The target is a cysteine peptidase family C39 domain-containing protein from Thermaceae, and the sequence shown may be one domain of a longer protein.

Target sequence: MKAYRVDLEGLADYFRRGGLPVIGHVTKPQLHFLVIAGIVDPPGDGPAQVLLADPSWGRRIVPIEALVTEKGFSGVILLALPRSAAQMGRVRANQEAELSWALSRLRRLEALGGRWP

The site combines two surfaces. Helices contribute L8, E9, A12, R16, I64, E65, R107, E110, A111 and L112, while a loop contributes D41 through A48. It mixes greasy patches with acids (E9, D41, D45, E65, E110) and two prominent arginines, R16 and R107.

The binder is an antibody Fv, with heavy chain HC and light chain LC, each numbered sequentially from its first residue. All structures and outcomes here are computed; whether an edit helps or hurts binding is a prediction that no experiment has checked.

Starting binder sequence, VH then VL: VH: DVQLQESGPSLVKPSQTLSLTCSVTGDSKTDYGLSWIRKFPGNRLEYMGYVRHFGYPVYNPSLKSRISITRDTSKNQYYLDLNSVTTEDTATYYCANKGMKYWGQGTLVTVSA VL: DIVLTQSPATLSVTPGNSVSLSCRASQSVKDELHWYQQKSHESPRLLIKYAEYLESGIPSRFSGSGSGTDFTLSINSVETEDFGMYFCQQTLGEHRTFGGGTKLEIK

This is the structural model for those sequences.
Amino acid sequence: MKAYRVDLEGLADYFRRGGLPVIGHVTKPQLHFLVIAGIVDPPGDGPAQVLLADPSWGRRIVPIEALVTEKGFSGVILLALPRSAAQMGRVRANQEAELSWALSRLRRLEALGGRWP
Amino acid sequence: DVQLQESGPSLVKPSQTLSLTCSVTGDSKTDYGLSWIRKFPGNRLEYMGYVRHFGYPVYNPSLKSRISITRDTSKNQYYLDLNSVTTEDTATYYCANKGMKYWGQGTLVTVSA
Amino acid sequence: DIVLTQSPATLSVTPGNSVSLSCRASQSVKDELHWYQQKSHESPRLLIKYAEYLESGIPSRFSGSGSGTDFTLSINSVETEDFGMYFCQQTLGEHRTFGGGTKLEIK
């Protein structure tokens, strides 16, 4: 597992290029780690969204800026590369399912005329 | 509410770069994203691409080699550059938000010698 | 590339009658099909999003249906202000595409 330092633009670019889920270091409400599963573009207006899996708070969709402003993202990410093609396939399939769920939720909000969170 | 307005030259010569500006007024807090669309003579619409406040532009593959969509965050303006134009690029050019609810009035650009 | 084929190209109707406009996709676009109206010398106007959801401010005489590859825009009791061009658009593919349009004109 390797540690990297990224800003939000770098994180967004990583996911848009098909990057795997990463473990992100956050400082709010206290220092802890959470999974950043990926990024989705809302189908309509509004900022790009990130899908989070937090051990304490569960699955969340937040605007990418909120990762800094609300979660205190430090810029540190940890990446563990799958060791086999089978493990890679499972990691990708799970990521795609999580992002599909997130996008479906955002589509429903846009179809109902809601503003993006 | 947000309002969009295209501006730029109405006449461009072949082989030159077509450059347009979309000015956004009203709600500057929301990242609406900004799309460029054009309407050819004969009423055919073509989606050209979009850009968000945060992130990379997304382009129509048929235009990717010669299109650039950019933003100036301090002016709340978006720009379209289309290189190496021909008479086939004559069209009415619109800017619109990504959700395509808000549209500019459109500007006709003629490409002619 | 996802091609949207609209039919008919031109539809003549007497005000008060109802019409249906067709949009067919070359591959499934699921529910990501949207309808626009464009009158002469005006910008396009969003009517229906996600196949069936009426945009706020659009008269209830407009409705949409379909999923996958076959979509319909219906106008009940056409009014004189409804004449103009109608376009479908898909947003499922990486790049968005429009149909060729249907011209709704007075009979």

In the starting model, HC F54 packs on target L8, E9 and I64, and HC R52 forms a salt bridge with D41. HC N97, K98 and G99 line the D45 side of the loop. On the light chain, E32 pairs with R107, Y50 and Y53 cover the E110/A111 helix, and R96 reaches the backbone of P43. This is the first parent sequence; each step edits the current parent, and an improved variant replaces it.

## Step 1: HC D31K/K98G

Both edits are in the heavy chain. D31, in CDR-H1, only grazes target G46 and P47. K98, in CDR-H3, has a side-chain hydrogen bond to the backbone of P42 and a backbone hydrogen bond to D45.

Predicted binding is reduced, and the parent sequence stays. The model finds no trustworthy placement for the variant, so new contacts cannot be read. One plausible factor is that glycine has no side chain with which to reach P42.

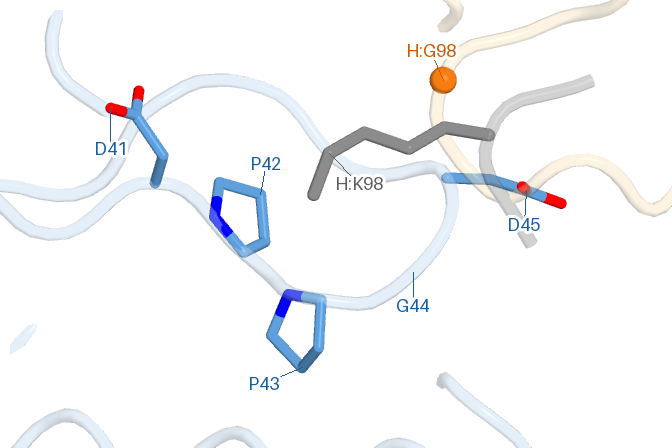
HC K98G near target D41, P42, P43, G44 and D45, with the old side chain in gray, the new one in orange and the target's residues in blue. The close-ups each come from a single predicted structure, whose polar contacts are dashed; the discussion ignores those that don't recur across predictions.

## Step 2: HC N97G/LC R96K

HC N97, in CDR-H3, hydrogen-bonds to target D45. LC R96, in CDR-L3, hydrogen-bonds to the backbone of P43. The first edit removes a side chain; the second keeps the positive charge in a different shape.

The modelled interface deteriorates, so the parent sequence is unchanged. Neither new residue has a reliably predicted position. Glycine cannot replace asparagine's side-chain contact with D45, which may contribute, but the pair does not show which edit matters more.

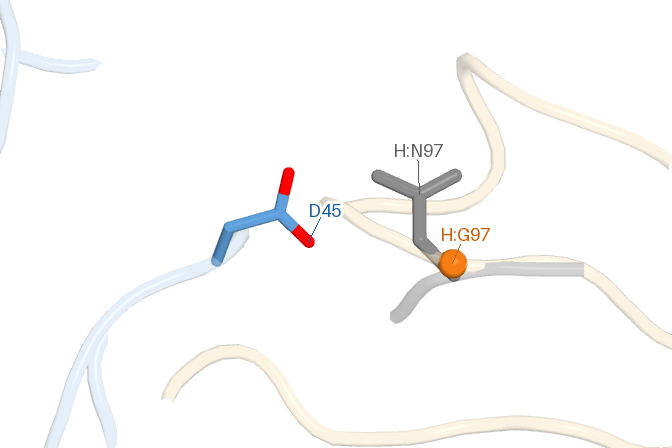
HC N97G beside target D45, with the variant laid onto the earlier design's pose.

## Step 3: HC D31K/K98S

D31K returns, this time with serine at HC 98. The old residues are those of step 1: D31 brushing target G46 and P47, and K98 bonding to the P42 backbone and, through its own backbone, to D45.

The predicted effect is negative, and the parent sequence remains. Again the model offers no dependable pose. Serine is polar but much shorter than lysine and uncharged, so it probably cannot do the same job; D31K may also share the blame.

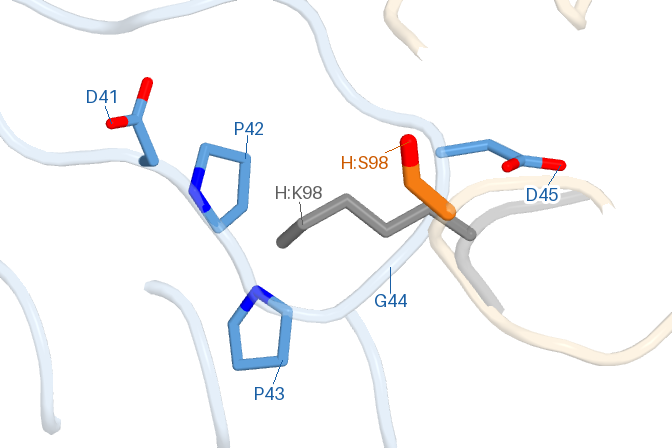
HC K98S near target D41, P42, P43, G44 and D45.

## Step 4: LC Y50H

This single edit is in CDR-L2. Y50 packs on target P43, R107, E110 and A111 and hydrogen-bonds to E110. Histidine is smaller, though still aromatic and polar.

The modelled interface improves, and the variant with LC H50 becomes the parent sequence. The contacts do not explain why: H50 packs only on R107, and HC Y32 loses its packing on D45.

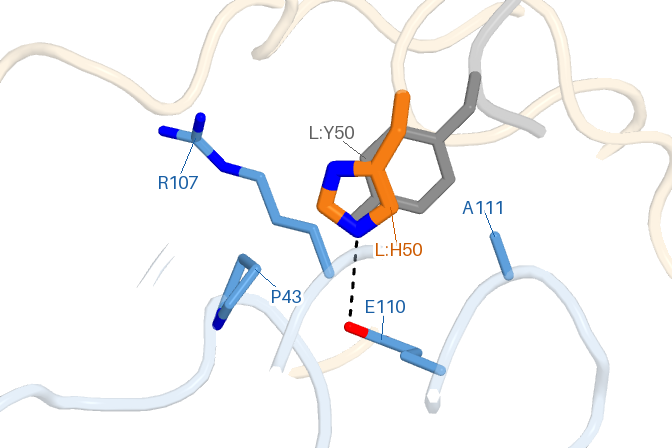
LC Y50H near target P43, R107, E110 and A111.

## Step 5: HC N97D/LC R96N

HC N97 hydrogen-bonds to and packs on target D45, while LC R96 bonds to the backbone of P43. The edits put an acid at the first position and a shorter, neutral side chain at the second.

Predicted binding is strongly reduced, and the parent sequence stands. No confident arrangement emerges for either residue. Aspartate would bring a negative charge towards the negative D45, a likely source of repulsion, though R96N could also contribute.

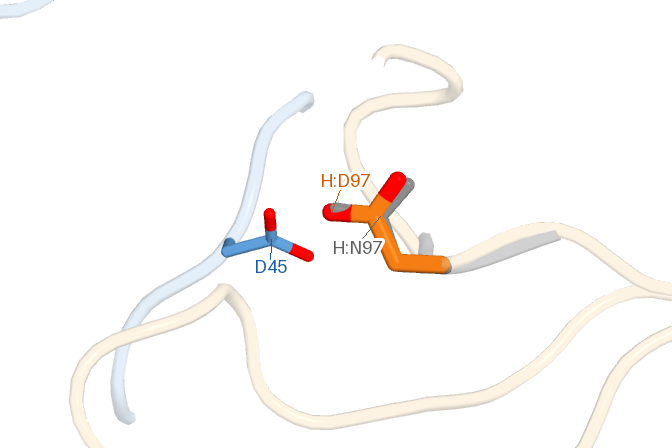
HC N97D beside target D45, with the variant laid onto the earlier design's pose.

## Step 6: HC R52W/F54E

Both positions are in CDR-H2. R52 packs on target R16 despite the like charge. F54 packs on L8, E9 and I64, and its backbone hydrogen-bonds to R16. The edits swap a charge for a large aromatic and an aromatic for a charge.

The modelled interface deteriorates badly, leaving the parent sequence in place. The variant has no well-defined pose. Glutamate is a poor match for greasy L8 and I64 and shares a charge with E9, which may explain part of the loss.

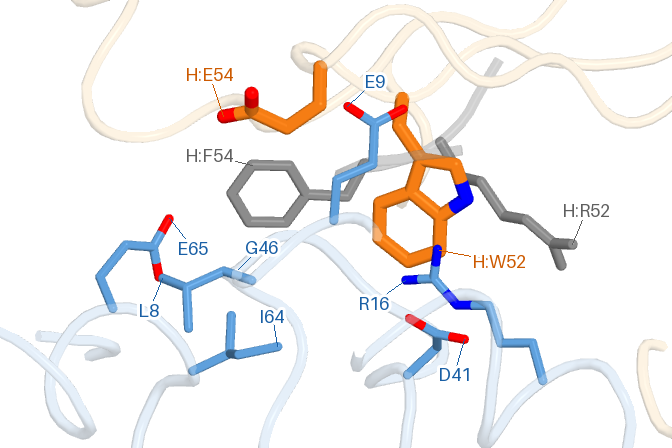
HC R52W and F54E near target L8, E9, R16, D41, G46, I64 and E65, with the variant laid onto the earlier design's pose.

## Step 7: HC H53D/LC T91I

HC H53, in CDR-H2, packs on target P47, bonds to E65 and the A48 backbone, and makes a backbone hydrogen bond to R16. LC T91, in CDR-L3, has only a glancing contact with P43.

The predicted effect is positive, and both edits enter the parent sequence. D53 gains a salt bridge with R16 and keeps the R16 and A48 hydrogen bonds, although it sits near acidic D41 and loses the E65 bond. I91 now packs on P43. Elsewhere, HC R52 packs on D41 and HC Y56 on R16, while F54 loses its backbone bond to R16. The opposite charges of D53 and R16 offer a likely reason, but the edits are not separated.

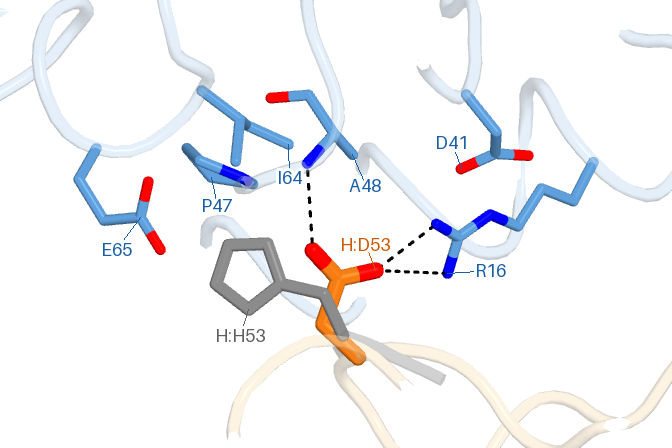
HC H53D near target R16, D41, P47, A48, I64 and E65.

## Step 8: HC Y32K/G99L

Y32, in CDR-H1, packs on target G46 and P47. G99, in CDR-H3, makes a backbone hydrogen bond to D45. One edit replaces an aromatic with a charged chain; the other adds bulk where there was none.

Predicted binding falls sharply, so the parent sequence is kept. The model cannot place the variant with confidence. Leucine's added bulk may not fit where glycine sits close to the loop, but losing the tyrosine ring could matter as well.

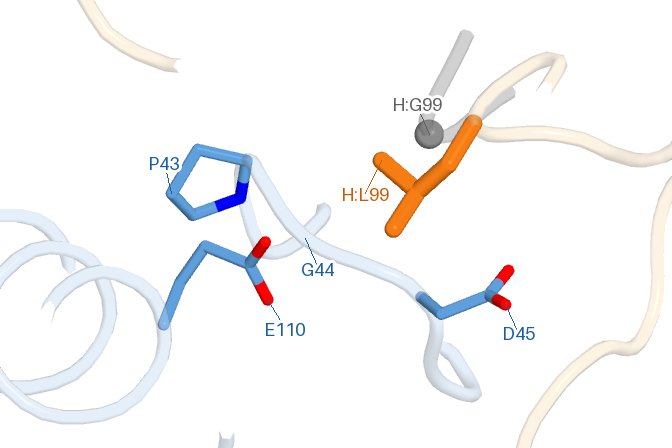
HC G99L near target P43, G44, D45 and E110.

## Step 9: HC Y56H/LC H50R

HC Y56, in CDR-H2, packs on target R16. LC H50 now hydrogen-bonds to E110 and packs on E110 and A111.

The modelled interface deteriorates, and the parent sequence carries on unchanged. H56 actually gains contacts, packing on A12, D13 and R16 and bonding to D13 and R16. R50 turns to R107, packing on it and bonding to its backbone, and gives up E110. HC K98 gains a bond to the G46 backbone but loses its backbone bond to D45; HC R52 loses its packing on D41, and LC R96 its bond to P43. Placing arginine against R107 probably costs something through like charge.

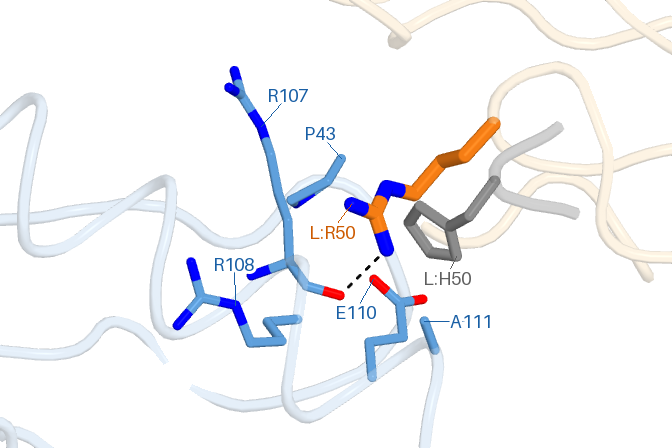
LC H50R near target P43, R107, R108, E110 and A111.

## Step 10: HC K98R/LC H50Y

HC K98 bonds to the backbone of target P42, packs on G44 and makes a backbone hydrogen bond to D45. LC H50 bonds to E110 and packs on E110 and A111. The second edit restores the starting tyrosine.

Predicted binding is improved, and this pair defines the new parent sequence. R98 keeps all of K98's contacts and adds packing on P43. Y50 keeps the E110 bond and packs on R107 as well as E110 and A111. The broader contact at both positions is a reasonable explanation, without showing which edit contributes more.

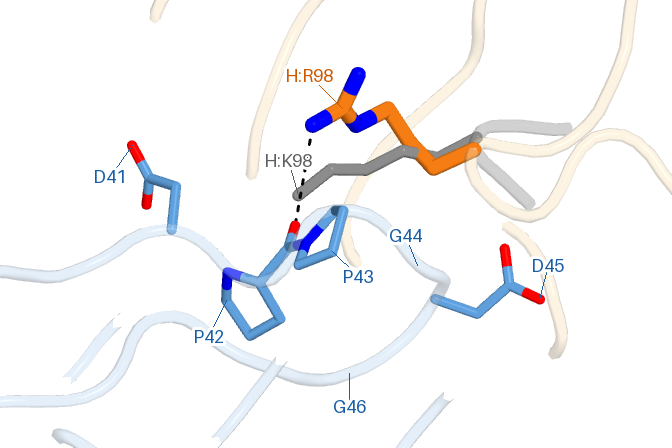
HC K98R near target D41, P42, P43, G44, D45 and G46.

## Step 11: HC K29N/D53E

K29, in CDR-H1, lightly touches target D45. D53 holds R16 through a salt bridge and a backbone hydrogen bond, bonds to the A48 backbone and lies near D41. Glutamate keeps the charge but is longer.

The predicted effect is negative, and the parent sequence holds. N29 still grazes D45, and E53 reproduces D53's contacts. The only listed loss is F54's packing on I64, so the contacts explain the result only weakly.

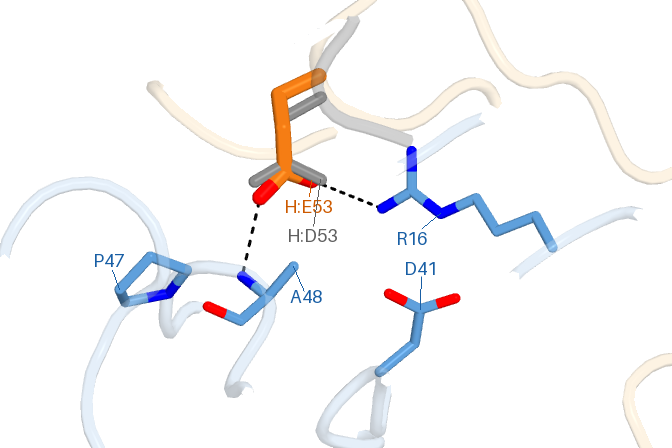
HC D53E near target R16, D41, P47 and A48.

## Step 12: HC K29N/T30S

K29N returns beside a small trim at its CDR-H1 neighbour. K29 lightly touches target D45; T30 has no lasting contact with the target.

Predicted binding is reduced, and the parent sequence does not change. Neither N29 nor S30 keeps a steady contact, and LC L92 loses its backbone hydrogen bond to R107. Removing a positive charge near D45 may be unhelpful, though T30S was changed too.

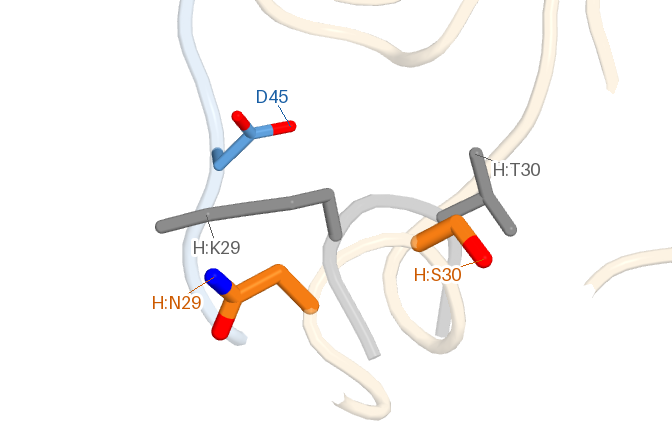
HC K29N and T30S near target D45.

## Step 13: HC Y32R/R52E

Y32 packs on target D45, G46 and P47. R52 forms a salt bridge with D41, bonds to the G46 backbone and packs on R16 and D41, tolerating R16's like charge. The second edit reverses that charge.

The modelled interface deteriorates severely, and the parent sequence survives. No reliable pose is available. Glutamate would face D41 with the same charge, a likely penalty even with R16 nearby; the share due to Y32R is unknown.

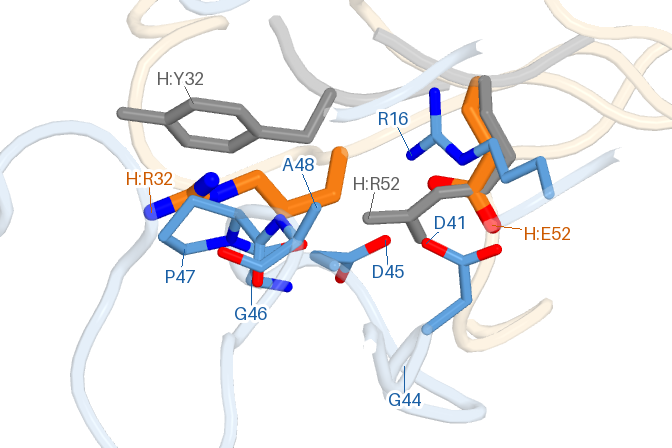
HC Y32R and R52E near target R16, D41, G44, D45, G46, P47 and A48, with the variant laid onto the earlier design's pose.

## Step 14: HC R52N/LC I91L

HC R52 has the contacts described in step 13. LC I91 only skims target P43 and R107, and leucine is a close relative in size and greasiness.

Predicted binding is greatly reduced, so the parent sequence is retained. N52 still bonds to and packs on D41, but the salt bridge and the contacts with R16 and G46 disappear. D53 also loses both bonds to R16 while packing on P47; F54 leaves A12, and HC Y50 gains contact with D41. L91 has no steady contact. Asparagine's lack of charge, which rules out a salt bridge with D41, is a probable factor.

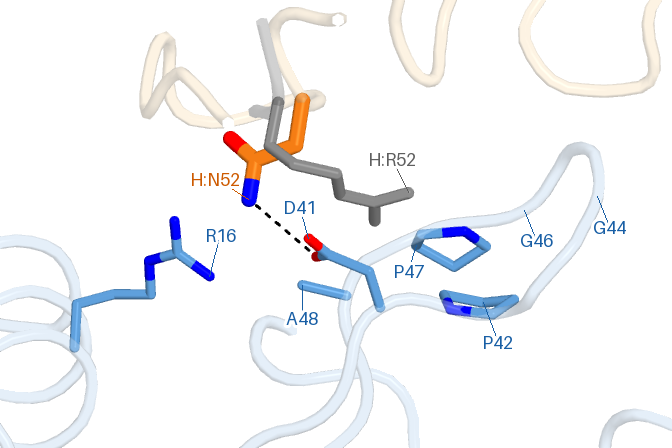
HC R52N near target R16, D41, P42, G44, G46, P47 and A48.

## Step 15: LC L92D/E94L

Both edits are in CDR-L3. L92 makes a backbone hydrogen bond to target R107, while E94 has no steady contact. The pair moves a negative charge from 94 to 92.

The predicted effect is strongly negative, and the parent sequence stays put. D92 merely brushes R107, L94 touches nothing steadily, and HC R98 loses its packing on G44. An acid near R107 might have been expected to help, so the contacts leave the size of the loss unexplained.

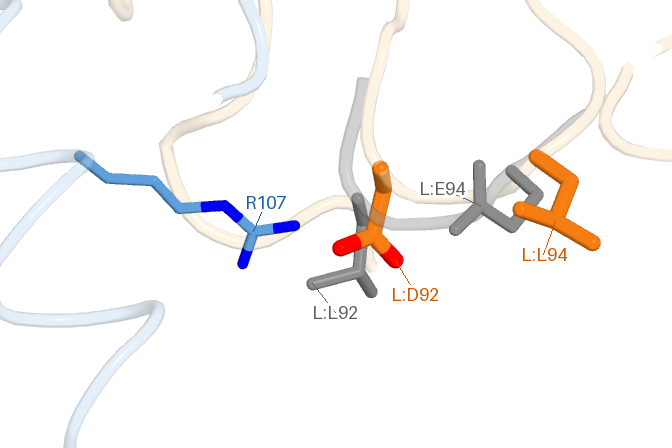
LC L92D and E94L near target R107.

## Step 16: LC L92Y

Position 92 is now edited alone. L92's contact is the backbone hydrogen bond to target R107, and tyrosine brings a larger, aromatic side chain.

Predicted binding is essentially unchanged, and the parent sequence is not replaced. Y92 has no steady target contact. The missing R107 bond therefore seems to matter little here, and its loss alone is unlikely to account for step 15.

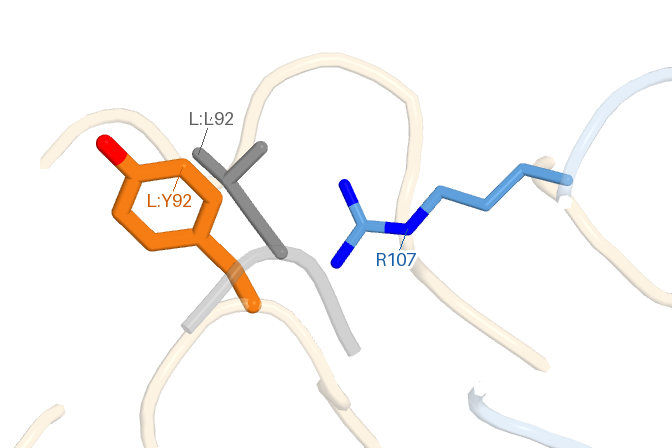
LC L92Y near target R107.

## Step 17: HC G33A/LC E32I

HC G33, in CDR-H1, has no steady contact with the target. LC E32, in CDR-L1, packs on R107 and forms a salt bridge with it. The edits add a methyl group and replace an acid with a greasy side chain.

The modelled interface improves, and both edits join the parent sequence. I32 still packs on R107 without the salt bridge, A33 remains clear of the target, and LC E94 comes near like-charged D41. These contacts do not explain the gain, and the two edits cannot be told apart.

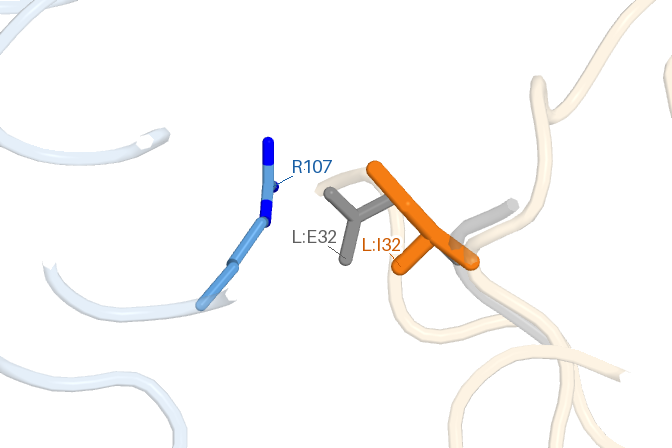
LC E32I near target R107.

## Step 18: HC D53T/R98A

D53 has its salt bridge and backbone hydrogen bond to target R16, bonds to the A48 backbone and packs on A48, despite nearby D41 and E65. R98 packs on G44 and makes a backbone hydrogen bond to D45. Both edits remove charge.

Predicted binding drops heavily, and the parent sequence is kept. The model gives no confident pose. Uncharged threonine cannot form the salt bridge with R16, a likely part of the loss, while R98A may add to it.

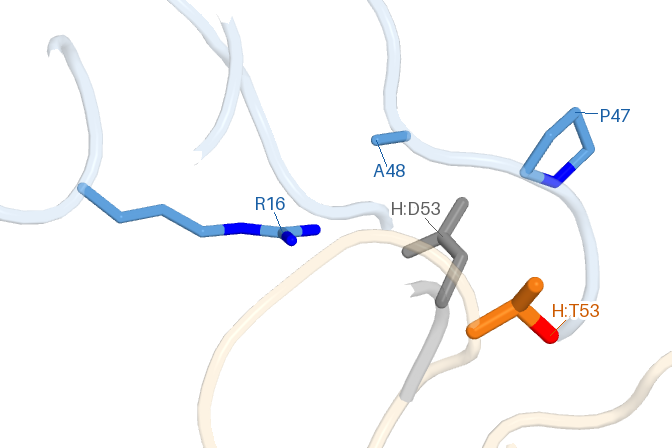
HC D53T near target R16, P47 and A48, with the variant laid onto the earlier design's pose.

## The final design

The overall best is the parent sequence set at step 17. It differs from the start by HC G33A, H53D and K98R and LC T91I and E32I; LC 50 is tyrosine again. Its predicted binding is far better than the start's, with a confident modelled interface.

Final binder sequence, VH then VL: VH: DVQLQESGPSLVKPSQTLSLTCSVTGDSKTDYALSWIRKFPGNRLEYMGYVRDFGYPVYNPSLKSRISITRDTSKNQYYLDLNSVTTEDTATYYCANRGMKYWGQGTLVTVSA VL: DIVLTQSPATLSVTPGNSVSLSCRASQSVKDILHWYQQKSHESPRLLIKYAEYLESGIPSRFSGSGSGTDFTLSINSVETEDFGMYFCQQILGEHRTFGGGTKLEIK

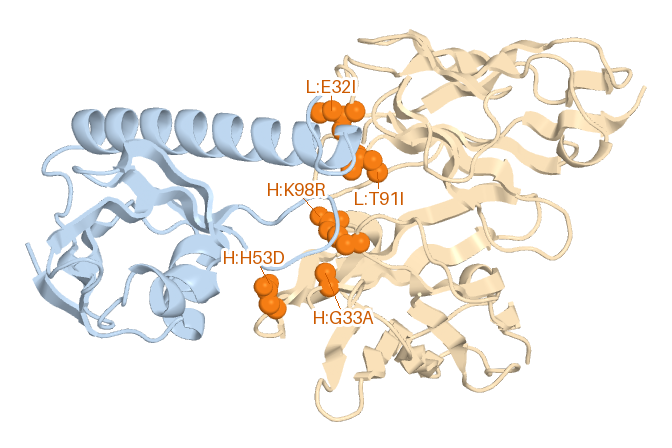
The whole final complex, with the target in pale blue, the binder in pale orange and the side chains that differ from the start shown as orange spheres.

## What this target wants from a binder

The predictions favor a heavy chain whose charges match the site. At HC 52, arginine faces target D41, and tryptophan, glutamate and asparagine all accompany large losses. At HC 53, aspartate faces R16; threonine fares badly, and even glutamate comes with a loss. Every one of these edits had a partner, so the pattern is suggestive rather than proven.

Around them, the predictions favor an aromatic at HC 54 against L8 and I64, and tyrosine at HC 32 beside G46 and P47, where lysine and arginine both appear in poor variants. Near D45, they favor asparagine at HC 97, glycine at HC 99 and a long, positive side chain at HC 98. Glycine, serine and alanine at 98 all accompany losses, again never alone.

The light chain is less clear-cut. Position 50 accepts histidine or tyrosine depending on the surrounding sequence, while arginine beside R107 looks unwise. Arginine at 96 is favored over lysine or asparagine, with the same doubt about partners. Isoleucine suits 32 and 91 in the winning combinations, and 92 tolerates tyrosine. Above all, avoid acids facing D41 or D45, and charge where the target is greasy.